Fitting a nanobody to the strands of a bacterial cupin domain protein

This site on a bacterial cupin domain protein mixes aromatic rings, charged side chains and strand backbone. A binder has to cover the rings while giving the polar groups partners to replace the water they lose. The structures and changes in binding described here all come from computation, not experiment.

Target sequence: MSKHKTMTDRQQIAADWAARGFSCELWTDPPGQRWEGFTHATDEVVIVLEGEMEFEVEGQVHHPQPGEELFIPAGASHSARNIGGQTARWLYGYGAGHEE

Starting nanobody: QVQLQESGGGLVQAGGSLRLSCVASGRTEGIIAMVWFRQAPGKERKFVAAIHRRYTNYAESVKGRFTISRDNAKNTVHLQMNSLKPEDTAVYYCHSTLRNSEDEYWGKGTQVTVSS

Folding the sequences together gives this model.
């Protein structure tokens, strides 16, 4: 049930983001996983699908609810942390002009 | 679908070094990140180090002593562990996910024992 709903929400988010010029990819983070000090030249959007995530953007801490979009401006230093006891899954998208 | 195999563990005296390897096999196209976790006896599994593209990240307890690196041509990630301490004693596990997949893959682990 929850896996099916998560897949459906992901497809809808990807379509919405594509219409706004954003890519859409999934991160899957086990408990304790963290990523510190990312920067990107393009704007970024994130949505948590499941689990408890903490995002820090230019020193400001955010705890978005599942489905709540967080915007990360181009050039902003940011970190992502799984602060829950379960695997977290979240989407991230980059705006136009982003290169791998 | 993806199999991860750790190697390079062993017994070493405090202050010594070990180099761990994790080789990915199977359907490895699309692996996005490779991560090391460790689990000491009676403790929860804890994050050690991660690598994704040019980004690396380390647990505070290992910064400056451990270095993660990746050889994409061989689907292998390494963990160079220098200045080892008895508190580094644990089973070390490799973890990965594929791009856009909800599935997690774990290796079976390799034992590192640091004697005082």
């Amino acid at each position: 049930m929850s896996k099916h709903k998560t897949m459906t929400d992901r497809q809808q988010i990807a379509a919405d983001w594509a219409a706004r010029g954003f890519s859409c990819e999934l991160w899957t983070d086990p408990p304790g996983q963290r990523w510190e000090g990312f920067t990107h030249a393009t704007d970024e959007v994130v949505i948590v699908l499941e689990g408890e995530m903490e995002f820090e953007v230019e020193g400001q801490v955010h705890h978005p609810q599942p489905g709540e979009e967080l915007f990360i401006p181009a050039g902003a230093s940011h970190s992502a942390r799984n602060i829950g006891g379960q695997t977290a899954r979240w989407l991230y998208g980059y705006g136009a002009g982003h290169e791998e | 679908q993806v199999q991860l195999q750790e190697s390079g563990g062993g017994l070493v005296q405090a202050g010594g070094s070990l180099r761990l390897s994790c080789v990915a096999s199977g359907r490895t196209e699309g692996i996005i990140a490779m991560v090391w976790f460790r689990q000491a006896p009676g403790k929860e599994r804890k994050f050690v180090a991660a690598i994704h593209r040019r980004y690396t990240n380390y647990a505070e307890s290992v910064k400056g002593r451990f270095t993660i690196s990746r050889d994409n041509a061989k689907n292998t990630v390494h963990l160079q562990m220098n200045s080892l301490k008895p508190e580094d004693t644990a089973v070390y596990y490799c973890h990965s996910t594929l791009r856009n997949s909800e599935d997690e893959y774990w290796g079976k682990g390799t034992q590192v024992t640091v004697s005082s």

Numbering is sequential along each chain and follows no antibody scheme. Every swap is in the binder, made on the current lead and judged against it.

The first candidate combines Ser101Asp and Glu102Phe in CDR3. Ser101 hydrogen-bonds through its backbone to target Thr28, while Glu102 lies against target Leu26 and Arg89. The pair is predicted to impair binding. Phe102 reaches further, to target Thr6 and Met7, but Asp101 loses the Thr28 bond. That loss may outweigh the added contact, though neither swap can be blamed separately.

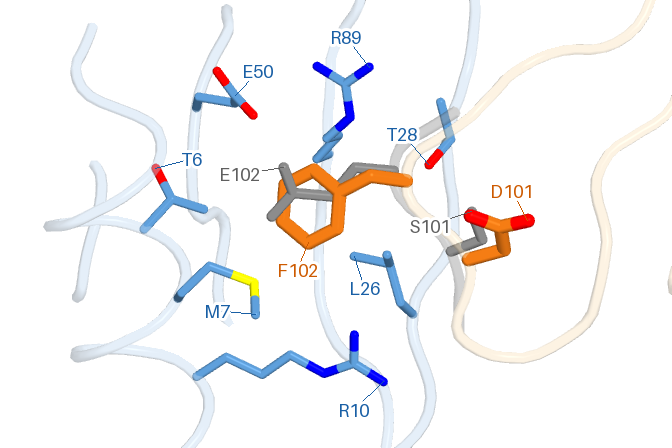
Ser101Asp and Glu102Phe near target Leu26, Thr28 and Arg89, with old side chains gray, new ones orange and target residues blue. These views use one predicted model apiece and draw its polar contacts as dashes; the description keeps to bonds found in a majority of the models.

Arg99Tyr replaces a CDR3 residue that forms a salt bridge with target Glu25. It is predicted to improve binding and becomes the current lead. The tyrosine both hydrogen-bonds to Glu25 and rests against it, which may compensate for the missing charge.

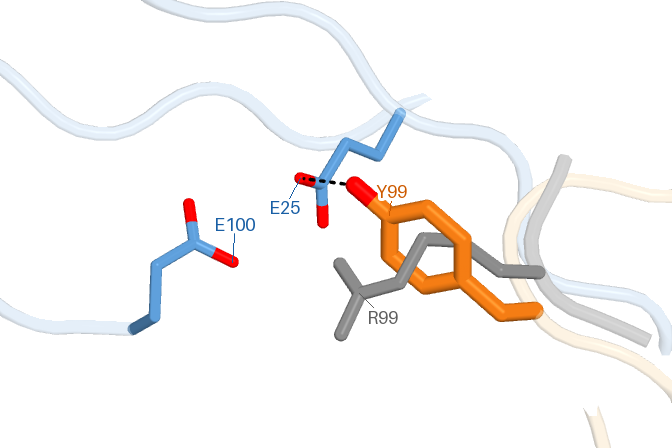
Arg99Tyr with target Glu25 and Glu100.

In CDR1, Ala33Ser alters a residue touching target Trp27 and Trp35. Predicted binding is essentially unchanged, and the swap is not kept. Serine retains only the Trp35 contact, so its hydroxyl seems tolerated without adding anything.

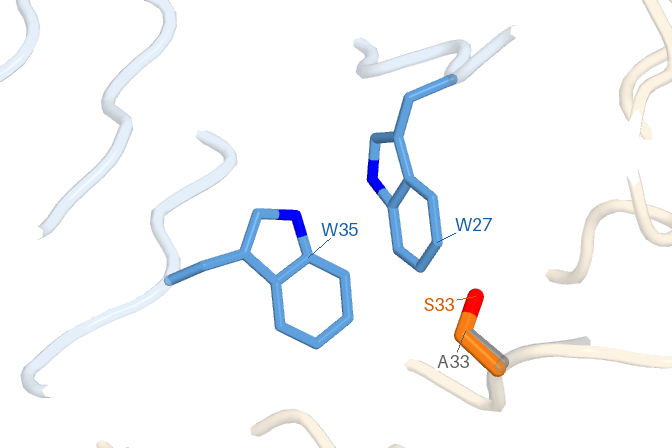
Ala33Ser with target Trp27 and Trp35.

Ser101Tyr returns to the serine whose backbone bonds to target Thr28. This candidate is predicted to impair binding severely. Tyrosine only grazes target Leu26 and Thr28, and the bond disappears, as it did with aspartate. A larger side chain here probably keeps the loop backbone from settling against the strand.

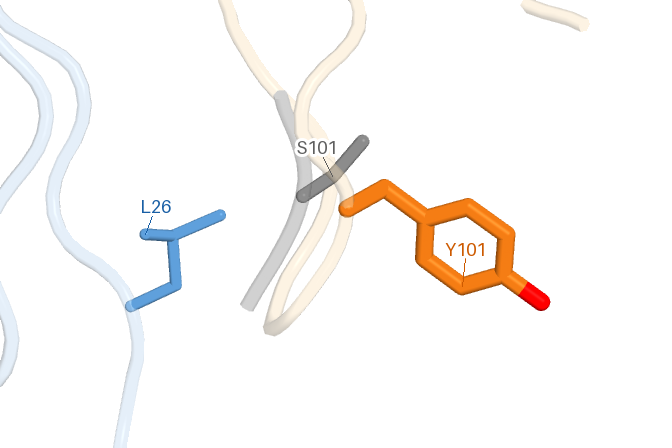
Ser101Tyr beside target Leu26.

Tyr55Phe removes the hydroxyl from a CDR2 ring that leans on target Phe38. No appreciable change in binding is predicted, so tyrosine stays. Phenylalanine keeps the Phe38 contact, suggesting that the hydroxyl contributes little.

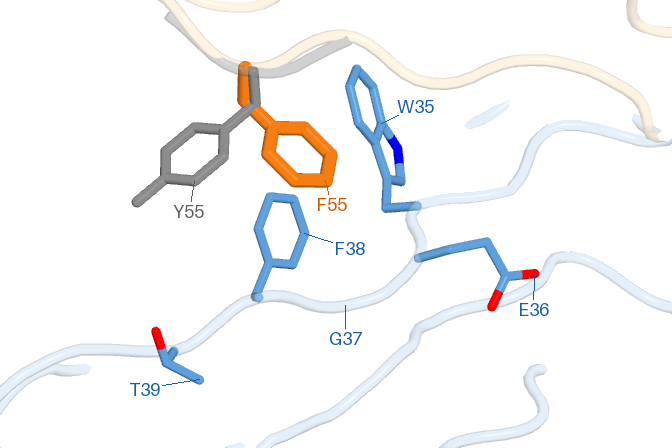
Tyr55Phe beside the target stretch from Trp35 to Thr39.

Thr97Ser takes a methyl group from a CDR3 residue resting on target Thr28. The swap is predicted to improve binding and joins Tyr99 in the current lead. Ser97 contacts target Trp27 and hydrogen-bonds to the Thr28 backbone, while binder Asn100 gains a backbone-to-backbone bond with target Leu26. Although binder Glu102 and Glu104 give up hydrogen bonds, the smaller residue seems to seat this part of the loop better.

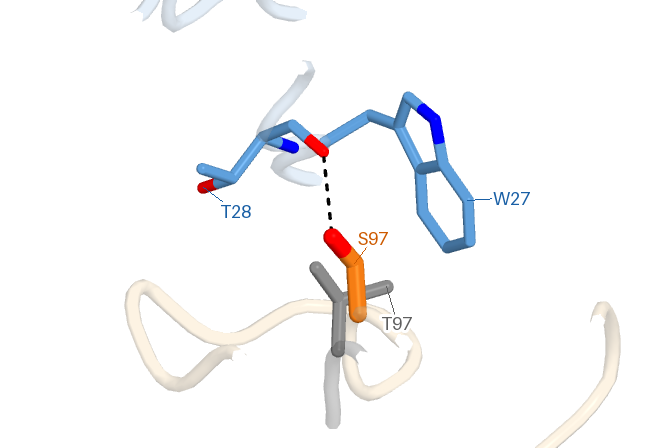
Thr97Ser with target Trp27 and Thr28.

Asn100Asp and Glu102Trp come together. Asn100 hydrogen-bonds to target Arg10, Glu25 and the Leu26 backbone, and Glu102 touches target Leu26 and Arg89. A large loss of binding is predicted. Tryptophan spreads over a wider target patch, including Met7 and Leu49, but Asp100 merely brushes Arg10, and binder Ser97 loses its contacts. The bulky ring may draw the loop off the strand, though this pair alone cannot establish that.

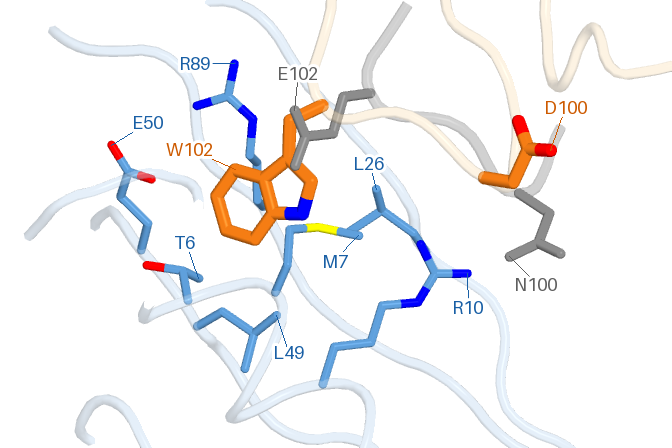
Asn100Asp and Glu102Trp among target Met7, Arg10, Leu26, Leu49 and Arg89.

Leu98Tyr changes a CDR3 residue that makes only glancing contact with target Trp27. It is predicted to impair binding sharply. Tyrosine finds no stable partner on the target, and neighboring Ser97 lets go of target Trp27 and Thr28. Leucine may therefore matter mainly for the shape of the loop.

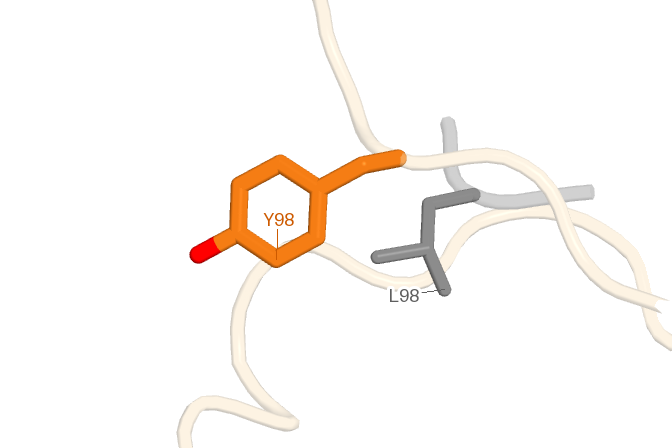
Leu98Tyr, with no target residue near enough to be drawn.

Tyr55Gln replaces the ring that touches target Phe38 and, in the current lead, hydrogen-bonds to the target's Thr39 backbone. Predicted binding holds about level, and the lead stands. Glutamine keeps the Phe38 contact and bonds instead to the backbone of target Glu36 and Gly37, so an aromatic residue appears unnecessary.

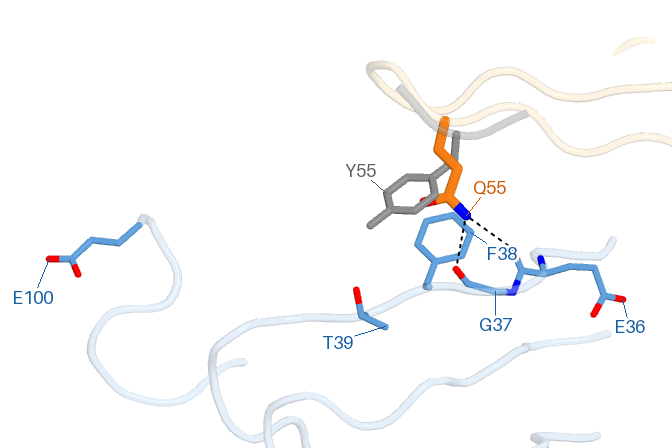
Tyr55Gln with target Glu36, Gly37, Phe38 and Thr39.

His95Phe alters the base of CDR3, where histidine meets target Pro30. This swap is predicted to impair binding. Phenylalanine still touches the proline, but Ser97's bond to target Thr28 and Asn100's backbone-to-backbone bond with target Leu26 vanish. The somewhat larger, nonpolar ring plausibly shifts the loop.

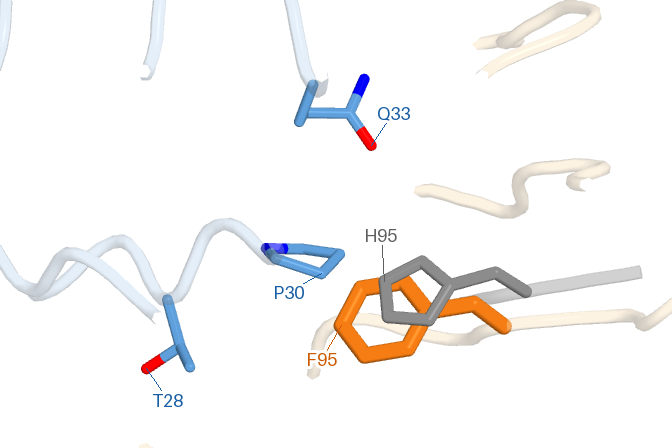
His95Phe with target Thr28, Pro30 and Gln33.

The next candidate pairs Tyr55His with Tyr99Arg. Tyr55 engages target Phe38 and Thr39, and Tyr99 engages target Glu25. Together the swaps are predicted to improve binding, and both enter the current lead alongside Ser97. His55 lies against target Gly37 and Phe38 and bonds to the Glu36 backbone. The restored Arg99 forms salt bridges with target Glu25 and now also target Glu100. Since tyrosine was favored at 99 earlier, the preference there may depend on its surroundings, or His55 may supply the gain.

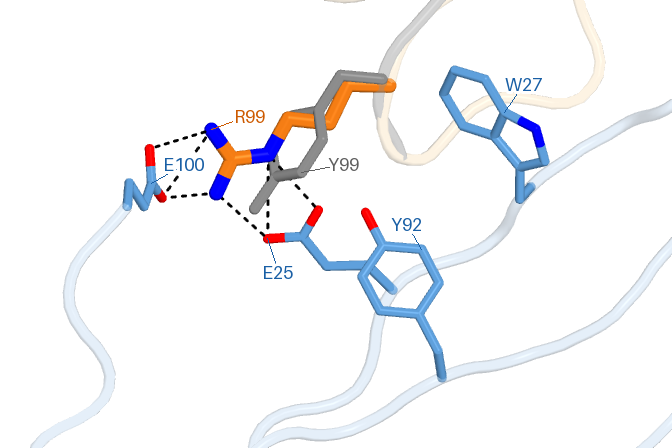
The Tyr99Arg swap with target Glu25, Trp27, Tyr92 and Glu100.

Val35Ile in CDR1 is combined with Ala50Asp in CDR2. Both original residues touch target Trp35, and the valine also meets target Gln33. The combination is predicted to impair binding greatly. Those contacts survive and Asp50 hydrogen-bonds to Gln33, but binder Ala33 loses target Trp27 and binder Phe47 loses Gln33. Crowding, or a partly buried carboxylate beside the tryptophan, could be responsible.

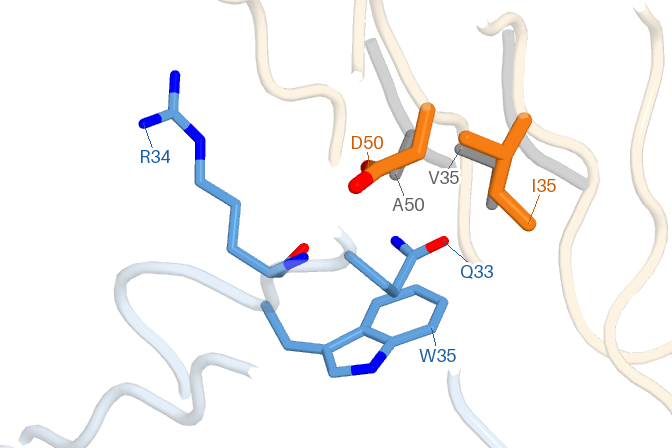
Val35Ile and Ala50Asp with target Gln33, Arg34 and Trp35.

Arg53Tyr and His95Glu change a CDR2 residue salt-bridged to target Glu100 and the histidine against target Pro30. Here the prediction is a severe loss of binding. The complex cannot be placed reliably, so there are no new contacts to interpret. Removing the salt bridge and putting a charge beside the proline are both possible causes.

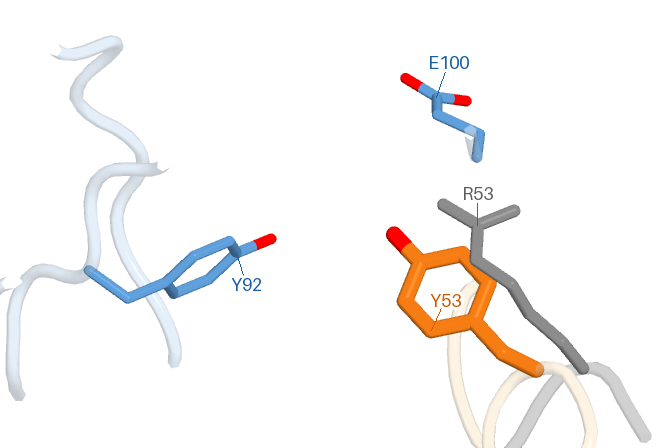
Arg53Tyr near target Tyr92 and Glu100, with the variant laid onto the earlier design's pose.

His52Arg replaces a CDR2 residue in contact with target Trp35 and Phe38. Binding is predicted to stay much the same, and histidine remains. Arginine touches both rings and adds a hydrogen bond to target Tyr92, for no evident net benefit.

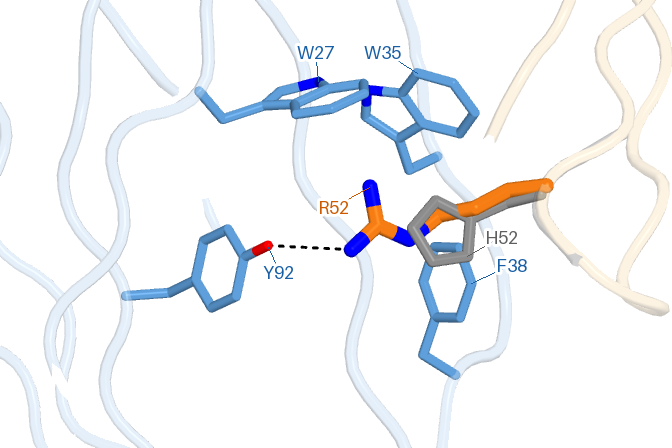
His52Arg with target Trp27, Trp35, Phe38 and Tyr92.

Val35Ala shortens the side chain that meets target Gln33 and Trp35. The predicted effect is negligible, and the swap is not adopted. Alanine keeps only a faint contact with Gln33, implying that the valine's packing is dispensable.

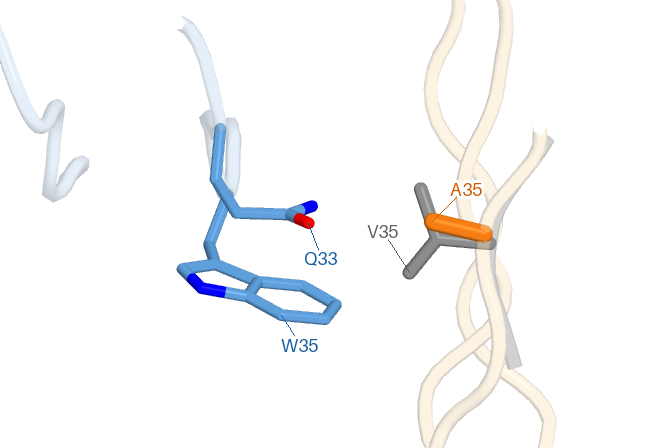
Val35Ala with target Gln33 and Trp35.

Asn100Asp, now alone, alters the residue that hydrogen-bonds to target Arg10 and the Leu26 backbone. It is predicted to leave binding about where it was, so asparagine stays. Aspartate keeps the Leu26 bonds and forms a salt bridge with Arg10, perhaps offset by the nearby negative charge of target Glu25. This points toward Glu102Trp as the trouble in the earlier pair, although the lead has changed since.

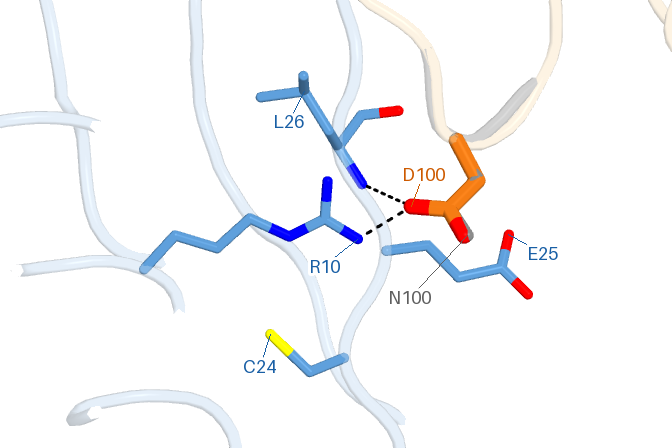
Asn100Asp with target Arg10, Glu25 and Leu26.

Ala33Ser and Asn100Ser change the alanine against target Trp27 and Trp35 and the asparagine bonded to target Arg10 and Leu26. The pair is predicted to impair binding and is set aside. Ser33 keeps both tryptophan contacts. Ser100 bonds to target Glu25 and, through its backbone, to Arg10 and Leu26, but the side-chain bonds to those latter residues are gone. Because Ala33Ser was neutral in an earlier lead, the shorter residue at 100 is the likelier cause.

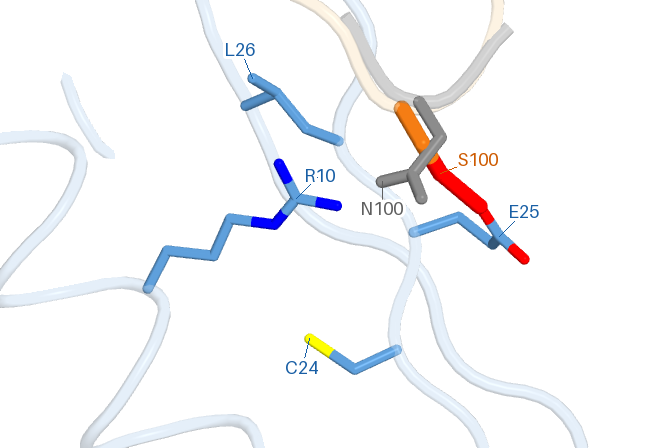
The Asn100Ser swap with target Arg10, Glu25 and Leu26.

The best design overall is the one from the Tyr55His and Tyr99Arg candidate. With position 99 back to arginine, it differs from the start only by Tyr55His and Thr97Ser. Its modelled interface is confident, and it is predicted to bind far better than the starting nanobody.

Final nanobody: QVQLQESGGGLVQAGGSLRLSCVASGRTEGIIAMVWFRQAPGKERKFVAAIHRRHTNYAESVKGRFTISRDNAKNTVHLQMNSLKPEDTAVYYCHSSLRNSEDEYWGKGTQVTVSS

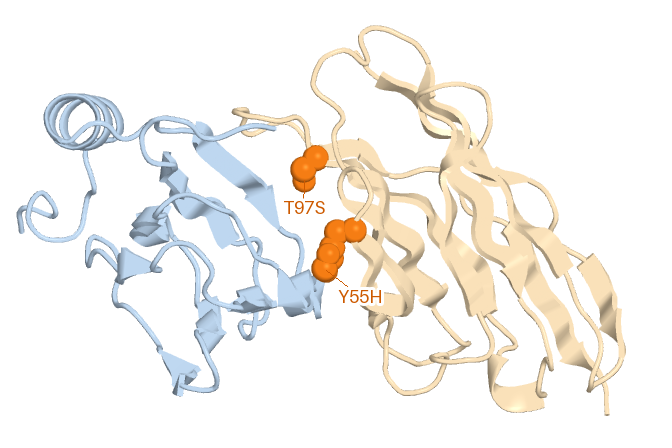
The final complex, with the target pale blue, the binder pale orange and side chains that differ from the start as orange spheres.

The predictions favor a binder whose CDR3 lies closely along the target strand from Glu25 to Thr28. In the binder, that means serine at 97 and 101, asparagine or aspartate at 100, and His95 and Leu98 left in place, apparently to support the loop. Position 99 suits a side chain that can engage target Glu25, either tyrosine or arginine. The best design uses Arg99 and Arg53 to meet target Glu100.

Around target Trp35 and Phe38, the predictions allow more freedom. Small residues suffice at binder positions 33 and 35, and histidine or arginine serves at 52. Position 55 accepts aromatic or polar side chains that reach Phe38, with histidine in the best design. They disfavor new aromatic rings at 95, 98 and 101, and probably at 102, as well as the pairings of Ile35 with Asp50 and Tyr53 with Glu95. Extra contact area is not predicted to pay when it costs CDR3 its hydrogen bonds to the strand.